Target, a carrier domain-containing protein from Mesorhizobium: MTLLEIEQLVLKTLNALVAENVEVSMTTRMRDLGLDSLDYNELATAIESRLGWFVDDYKLCQYESVRHVADAVASQELRTAEPPAVRQVLE

Starting design, an 88-residue minibinder: SREERVERIVRGFEELFDDLEEIYRLVVEEGDLEGAERLLRSVKEKYAALKREMRELGEFERLERLAREFEAVHSEVARVYRMAKAAQ

Computed backbone of the complex, before any changes:
């Protein structure tokens, strides 16, 4: 995928996740989007489904801006061999 | 009353935790990824509704702890689903 296609994927996904009155642009700070961990999981899933590799969603929630997320996807900085370690699961 | 609304929210979280257990079972025991995906979506919608109710009632330390615990467990269950989906 080109950088532009990655930018559009990230913007499209985030616009579907945020409240209707929240504007999302490449300069928007991630912390201003009001995302919870379920939203980050959906973003990670959308990236994984389109690009075919696992996303490190612990890193995903630490980027400052939408631009930083898109750049990290394009550079594959977010790529991992498997999702972060599974901790205690329901018993 | 306020107490009745808090009780409904707590029961809502209990339902969500039960749903997470079922998602885990669907993935790990049954391999039913379509059922797991549907329930994950349902869980997200229910949680959004609970968060709206919590905001209307104002701040509660107990309810915020339940929300944080739910999000942590959800993250673990969602990762199990993602691994299983990638393996098919």
């Amino acid at each position: 995928m080109t950088l532009l296609e990655i930018e559009q994927l990230v913007l499209k996904t985030l616009n579907a996740l945020v409240a209707e009155n929240v504007e999302v642009s490449m300069t928007t700070r991630m912390r201003d989007l009001g995302l919870d961990s379920l939203d980050y999981n959906e973003l990670a899933t959308a990236i994984e489904s389109r690009l075919g590799w696992f996303v490190d969603d612990y890193k995903l929630c630490q980027y400052e801006s939408v631009r930083h997320v898109a750049d990290a996807v394009a550079s594959q900085e977010l790529r991992t061999a498997e999702p972060p370690a599974v901790r205690q699961v329901l018993e | 009353s306020r107490e009745e609304r808090v009780e409904r929210i707590v029961r809502g979280f209990e339902e969500l935790f039960d749903d997470l257990e079922e998602i885990y079972r669907l993935v790990v025991e049954e391999g039913d990824l379509e059922g797991a995906e549907r329930l994950l979506r349902s869980v997200k919608e229910k949680y959004a509704a609970l968060k709206r109710e919590m905001r209307e009632l104002g701040e509660f330390e107990r309810l915020e702890r339940l929300a944080r615990e739910f999000e942590a467990v959800h993250s673990e269950v969602a990762r199990v689903y993602r691994m299983a989906k990638a393996a098919q």

The site is acidic, with exposed hydrophobic side chains at either end. At one end, the target's Leu38 sits among Asp36, Asp39 and Glu42, facing the binder's second and third helices. At the other, the target's Phe54 lies near Glu48 and Asp57, facing the last turns of the binder's third helix.

Every verdict on binding here comes from a prediction, with structures and outcomes alike computed rather than measured. Each mutant is made from, and compared with, the best design so far, which we call the template.

## Mutant 1: p.Glu21Arg/p.Arg82Asn

The binder's Glu21, in helix 1, has no steady contact. Its Arg82, in helix 3, forms salt bridges with the target's Glu48 and Asp57 and hydrogen-bonds to the Val55 backbone. The predicted effect is strongly negative, and the binder can no longer be placed with confidence. Short, neutral asparagine probably cannot stand in for arginine, though the substitutions are not tested separately.

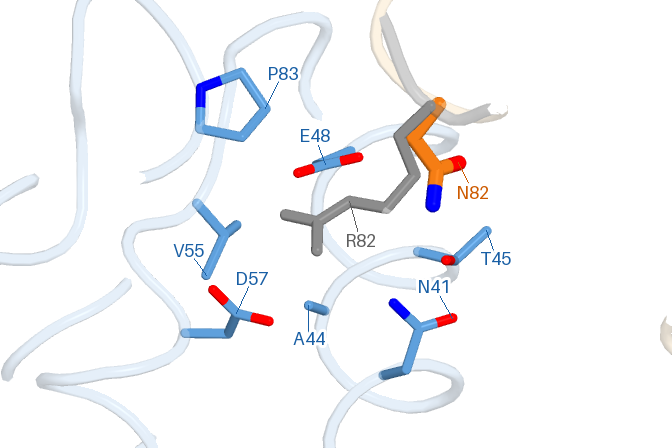
The binder's p.Arg82Asn laid onto the template's pose, with the old side chain gray, the new one orange, and target residues including Glu48, Val55 and Asp57 blue. Dashes in these pictures mark polar contacts in a single prediction; only those that persist from model to model count as bonds in the text.

## Mutant 2: p.Glu21Gln

Here the binder's unengaged Glu21 loses its charge but keeps its size. The substitution is predicted to be harmless, with no gain, so the template stands. Gln21 grazes the target's Leu90, while the binder's Tyr24 and Val73 settle against the target's Leu90 and Val89, respectively. These contacts with the target's tail apparently add little.

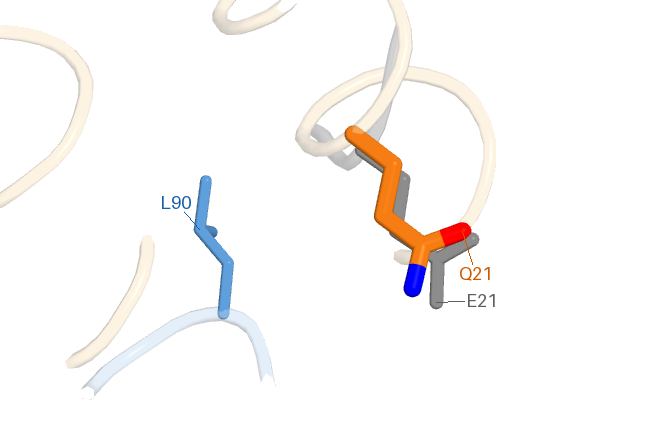
The binder's p.Glu21Gln with the target's Leu90.

## Mutant 3: p.Val77Pro

Val77 lies within the binder's third helix and has no lasting partner on the target. With proline there, the modelled interface deteriorates sharply, leaving no reliable pose. Proline lacks the backbone hydrogen that a helix needs, so it likely distorts the helix carrying most of the interface.

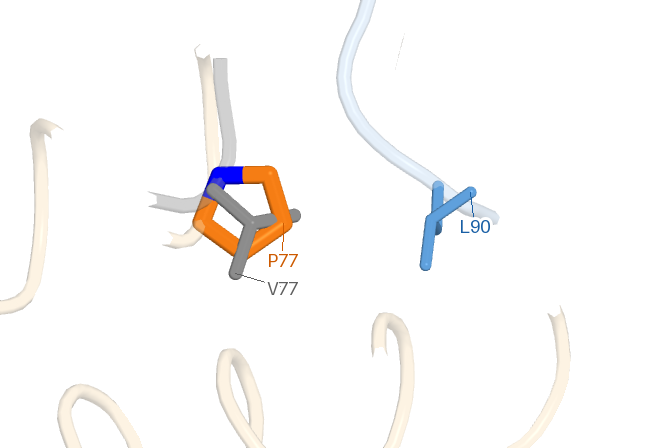
The binder's p.Val77Pro, overlaid on the template's pose, with the target's Leu90.

## Mutant 4: p.Tyr24Trp/p.His74Ile

The binder's Tyr24, in helix 1, makes no steady contact, whereas His74, in helix 3, rests against the target's Leu38 and Asn41. The pair is predicted to be very harmful, and no convincing arrangement of the complex emerges. Isoleucine may be a poor replacement for a polar ring beside Asn41, but the bulkier tryptophan could also contribute.

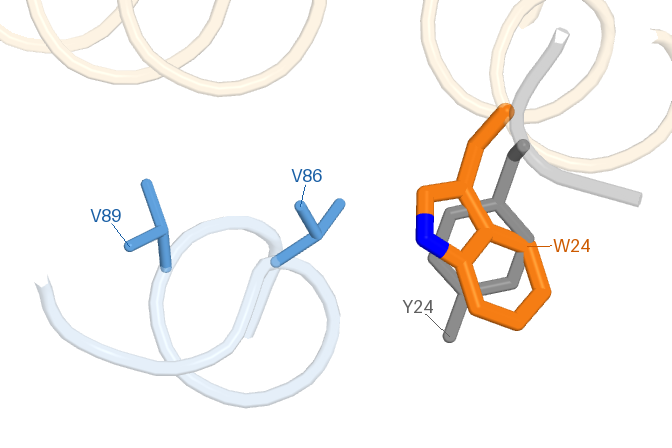
The binder's p.Tyr24Trp with the target's Val86 and Val89.

## Mutant 5: p.Asp18Arg/p.Glu21Asp

Neither Asp18 nor Glu21, both in the binder's first helix, holds a contact with the target. Reversing one charge and shortening the other side chain has a neutral predicted effect, and the template is retained. The new residues also stay clear of the target, which probably explains the tolerance.

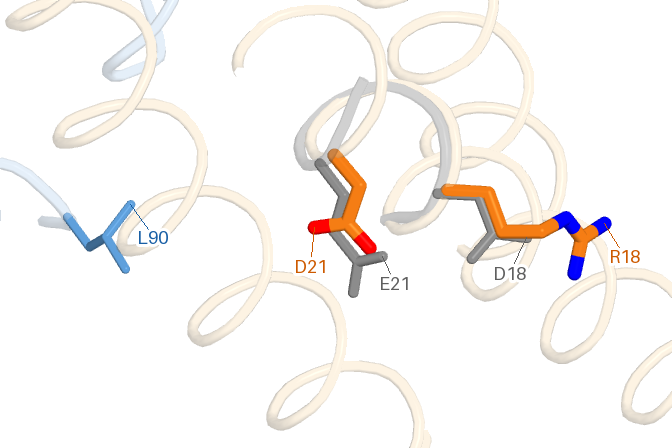
The binder's p.Asp18Arg/p.Glu21Asp with the target's Leu90.

## Mutant 6: p.Lys51His/p.Phe70Gln

From helix 2, the binder's Lys51 makes a salt bridge to the target's Asp36, and from helix 3, its Phe70 leans on the target's Leu38. The modelled interface deteriorates badly, and the binder's position becomes uncertain. Histidine is shorter than lysine and mostly uncharged, while glutamine is a poor cover for leucine. Either loss, or both, could be responsible.

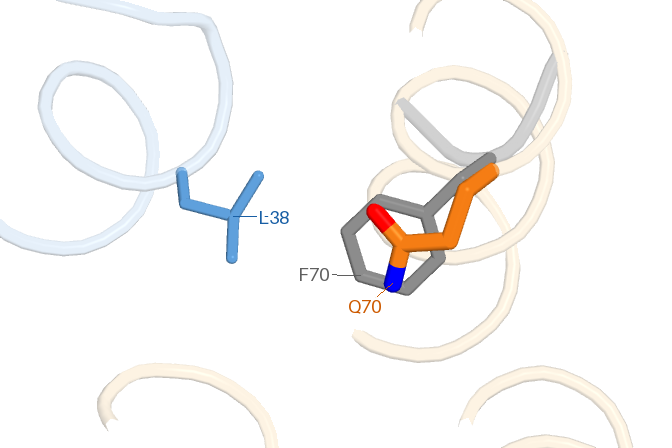
The binder's p.Phe70Gln, set on the template's pose, with the target's Leu38.

## Mutant 7: p.Leu20Ile

Leu20, in the binder's first helix, has no regular contact with the target. Its isomer is predicted to be harmless but is not carried forward. Ile20 is equally uninvolved, and presumably preserves the binder's own packing.

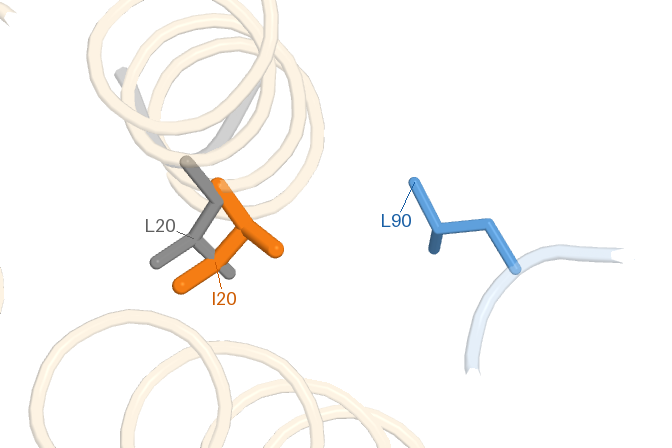
The binder's p.Leu20Ile with the target's Leu90.

## Mutant 8: p.His74Val

This time the binder's His74, which lies against the target's Leu38 and Asn41, changes alone. The predicted effect is negative. Val74 still touches Leu38 but not Asn41, and the binder shifts. Its Tyr47 moves from the target's Leu38 to Asp36, its Lys44 gains a salt bridge to the target's Glu42, and its Ala78 meets Asn41. These gains do not compensate, suggesting that histidine spans this partly polar spot better than a branched aliphatic residue, as mutant 4 also hints.

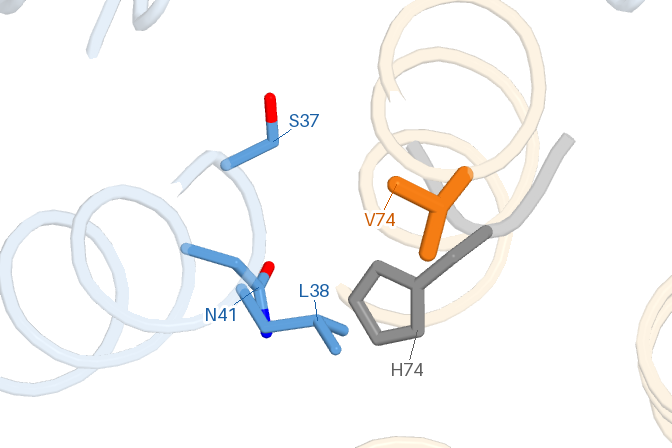
The binder's p.His74Val with the target's Ser37, Leu38 and Asn41.

## Mutant 9: p.Arg82Leu/p.Met83Trp

Late in helix 3, the binder's Arg82 engages the target's Glu48, Asp57 and Val55 backbone, and its Met83 touches the target's Pro83. This hydrophobic pair of replacements is predicted to be severely harmful, with no dependable docking. As in mutant 1, removing arginine from between acidic groups is a plausible cause, although tryptophan might also crowd the site.

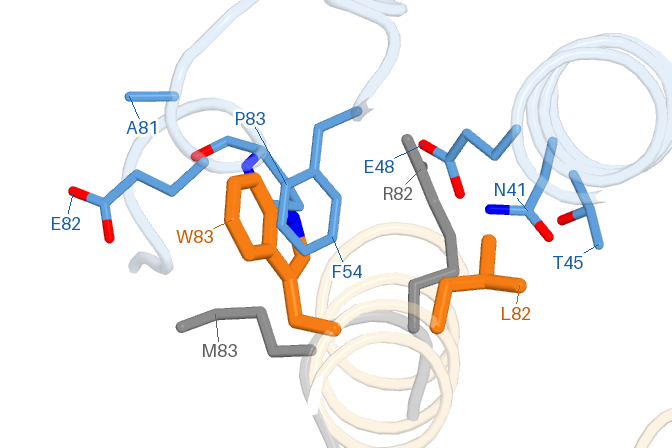
The binder's p.Arg82Leu/p.Met83Trp, overlaid on the template's pose, with the target's Glu48, Phe54 and Pro83.

## Mutant 10: p.Met83Arg/p.Lys85Arg

In the same stretch of the binder, arginines replace Met83, which contacts the target's Pro83, and Lys85, which has no steady partner. The modelled interface improves, and this mutant becomes the template.

Arg83 forms a salt bridge with the target's Glu48, lies against Phe54 and Pro84, and hydrogen-bonds to the Val55 backbone. Arg85 only brushes the target's Thr45, Glu48 and Ser49. As the pose shifts, the binder's Glu76 hydrogen-bonds to the target's Tyr58, and its Ala78 meets the target's Asn41. The binder's Arg82 trades its hydrogen bond to Val55 for one to Asn41, and its Arg79 leaves Pro83. Added positive charge near Glu48 is an appealing explanation, but neither substitution can be credited alone.

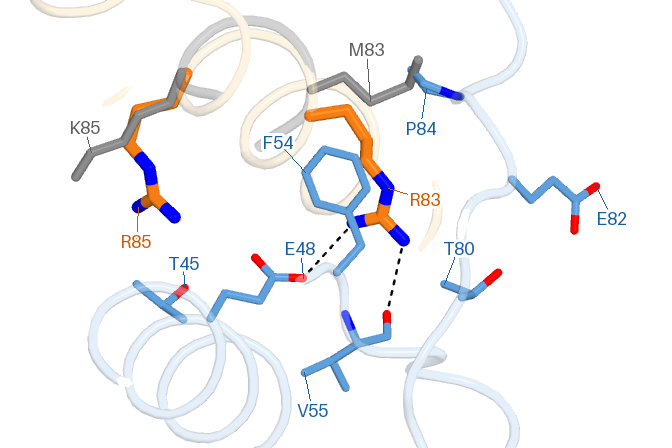
The binder's p.Met83Arg/p.Lys85Arg with the target's Thr45, Glu48, Phe54, Val55 and Pro84.

## Mutant 11: p.Tyr47Ile/p.Ala78His

In the new template, Tyr47 of helix 2 covers the target's Asp36 and Leu38, and Ala78 of helix 3 sits against the target's Asn41. The predicted effect is heavily negative, with no trustworthy pose. Isoleucine may lack the ring's reach, or histidine may be too large for the space alanine occupies.

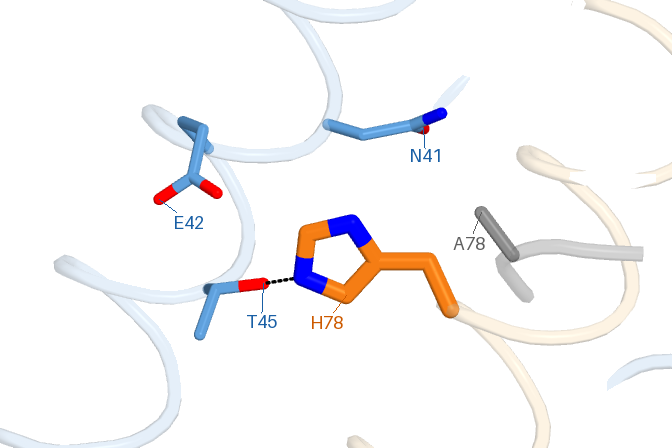
The binder's p.Ala78His with the target's Asn41, Glu42 and Thr45.

## Mutant 12: p.Arg79Tyr

The binder's Arg79, in helix 3, now makes a salt bridge to the target's Asp57, and both touches and hydrogen-bonds to its Tyr58. Tyrosine here is predicted to be very harmful. It rests on the target's Pro83 instead, and the binder moves, its Glu21, Glu76 and Ala78 parting from the target's Leu90, Tyr58 and Asn41, respectively. The lost charge likely helps hold the helix in register.

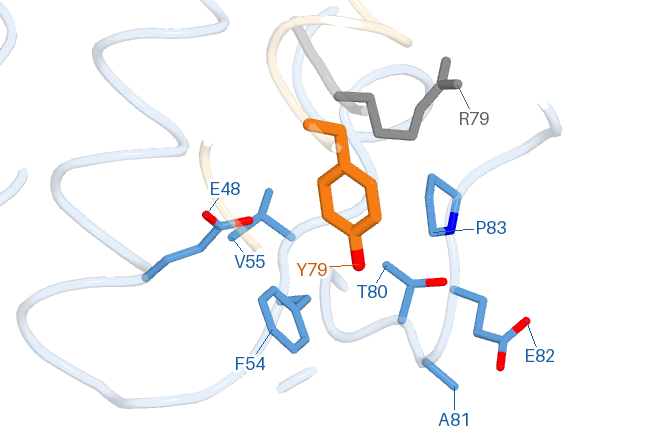
The binder's p.Arg79Tyr with the target's Phe54, Val55 and Pro83.

## Mutant 13: p.His74Arg/p.Arg83Glu

The template's His74 hydrogen-bonds to the target's Ser37 and contacts Leu38 and Asn41. Further along helix 3, its Arg83 engages the target's Glu48, Phe54, Val55 and Pro84. The modelled interface deteriorates drastically, and no clear pose remains. Glutamate would be expected to repel Glu48, and arginine may fit poorly in histidine's place, but their shares cannot be separated.

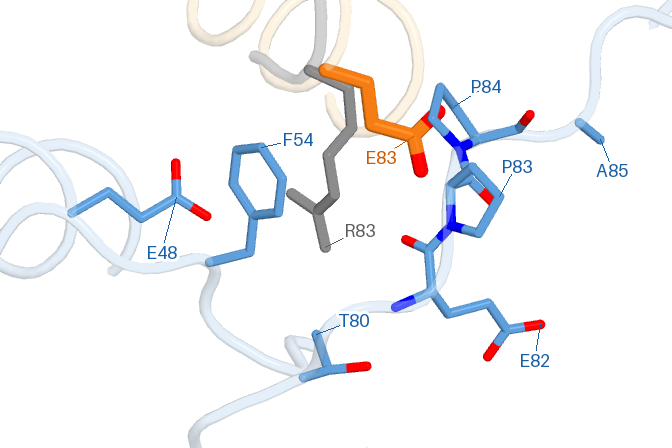
The binder's p.Arg83Glu, laid onto the template's pose, with the target's Glu48, Phe54 and Pro84.

## Mutant 14: p.Ala86Leu

Near the binder's C-terminus, Ala86 presents its methyl group to the target's Phe54. Leucine is predicted to be very helpful, and the mutant takes over as the template. Leu86 keeps that contact and also reaches the target's Glu48 and Gly52, probably burying surface that alanine leaves open.

Elsewhere, the binder's Arg79 gains contact with the target's Phe54 and a salt bridge to Asp56, and its Glu71 meets the target's Leu38. The binder's Glu21 and Val73 leave the target's Leu90, and its Ala78 leaves the target's Asn41, losses that seem affordable.

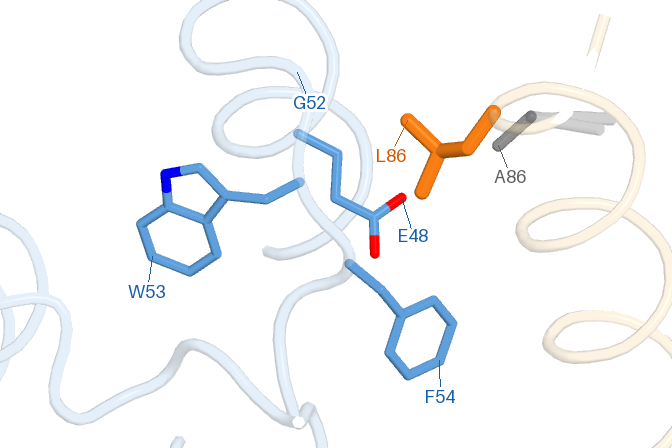
The binder's p.Ala86Leu with the target's Glu48, Gly52, Trp53 and Phe54.

## Mutant 15: p.Ser75Thr

Ser75, in the binder's third helix, just skims the target's Ser37. With threonine, the modelled interface holds steady, and the template is unchanged. Thr75 lightly touches the target's Ser37 and Asp57, and the binder's Glu21 returns to the target's Leu90. The extra methyl group probably buries too little to matter.

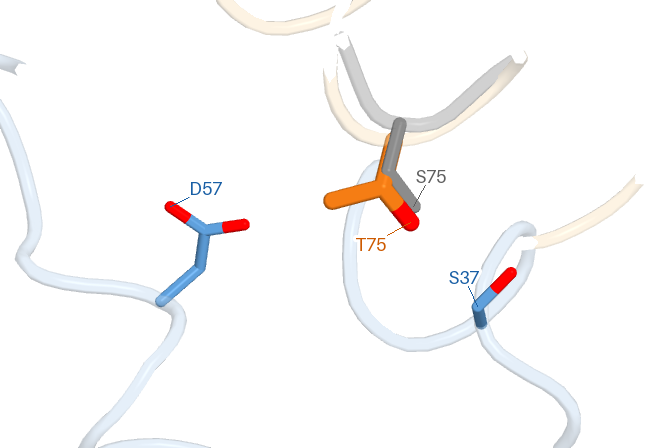
The binder's p.Ser75Thr with the target's Ser37 and Asp57.

## Mutant 16: p.Phe17Trp/p.Lys44Gln

The binder's Phe17, in helix 1, has no stable contact. Its Lys44, in helix 2, runs along the target's Leu38 and Glu42 and forms a salt bridge with Asp39. Together the substitutions are predicted to be harmful. Gln44 keeps Leu38, loses Glu42 and offers Asp39 only a hydrogen bond. The binder's Arg79 also swaps its salt bridge to the target's Asp56 for a hydrogen bond to Tyr58. Weaker charge pairing is a likely cause, though Trp17, still off the interface, might disturb the binder's fold.

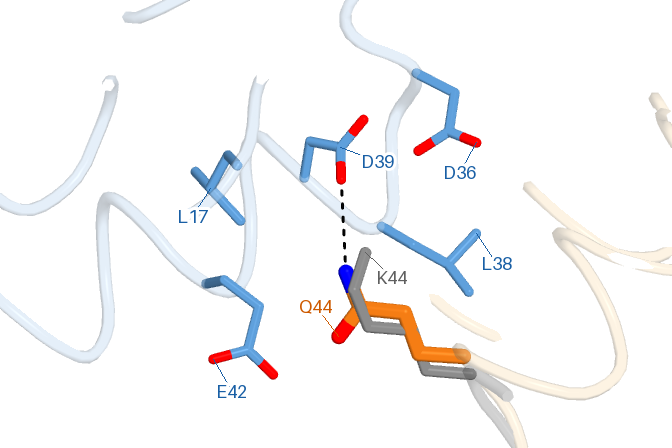
The binder's p.Lys44Gln with the target's Leu38, Asp39 and Glu42.

## Mutant 17: p.Arg79Phe/p.Arg85Thr

In helix 3, the binder's Arg79 lies on the target's Phe54 and Tyr58 and pairs with Asp56 and Asp57, while its Arg85 hydrogen-bonds to the target's Ser49. The predicted effect is strongly negative. Phe79 touches the target's Phe54 and Pro83 but cannot form salt bridges, Thr85 finds no steady partner, and the binder's Arg82 comes off Phe54. Taken with mutant 12, this suggests that a ring cannot replace the charge at position 79, though losing Arg85 may add to the cost.

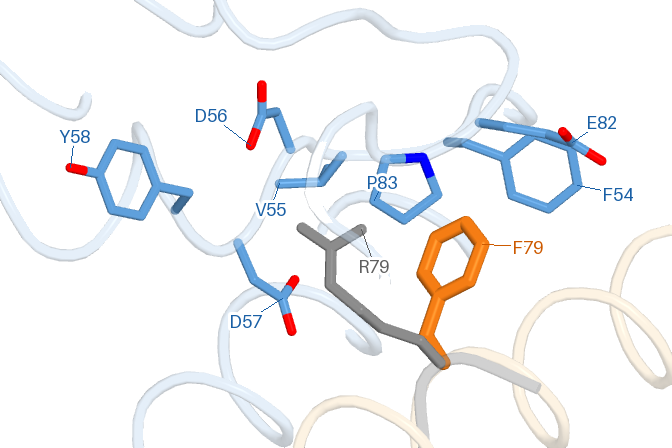
The binder's p.Arg79Phe with the target's Phe54, Asp56, Asp57, Tyr58 and Pro83.

## The final design

The best design is mutant 14, which carries p.Met83Arg/p.Lys85Arg/p.Ala86Leu. Its interface is confidently modelled and is predicted to be far better than that of the starting design.

Final sequence: SREERVERIVRGFEELFDDLEEIYRLVVEEGDLEGAERLLRSVKEKYAALKREMRELGEFERLERLAREFEAVHSEVARVYRRARLAQ

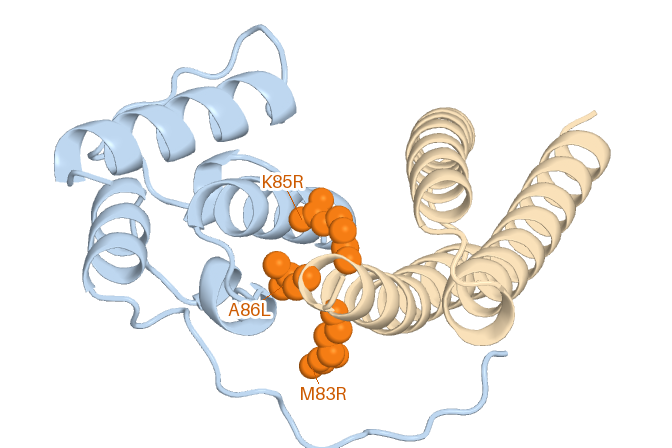
The whole final complex, with the target pale blue, the binder pale orange, and side chains that differ from the start as orange spheres.

## What this target wants

The predictions favor a binder whose third helix brings arginines to the acidic surface around the target's Phe54. The binder's Arg79 pairs with the target's Asp56 and Asp57, and its Arg82 with the target's Glu48 and Asp57. Arginines at binder positions 83 and 85 are favored as a pair, although in the final model Arg83 rests on the target's Phe54 and Pro83 without its earlier salt bridge, and Arg85 hydrogen-bonds to the target's Ser49. The clearest single gain is leucine at binder position 86, a larger hydrophobic side chain against Phe54.

Around the target's Leu38, the predictions favor keeping the binder's Tyr47, Phe70 and His74 rings, flanked by Lys44 and Lys51 to meet the target's Asp39 and Asp36. Of these, only His74 is tested alone.

The changes to avoid in the binder are neutral or acidic replacements for its interface lysines and arginines, a branched aliphatic residue at 74, proline within helix 3, and possibly bulk at 78. Conservative substitutions at positions 20, 21 and 75 are predicted to make little difference.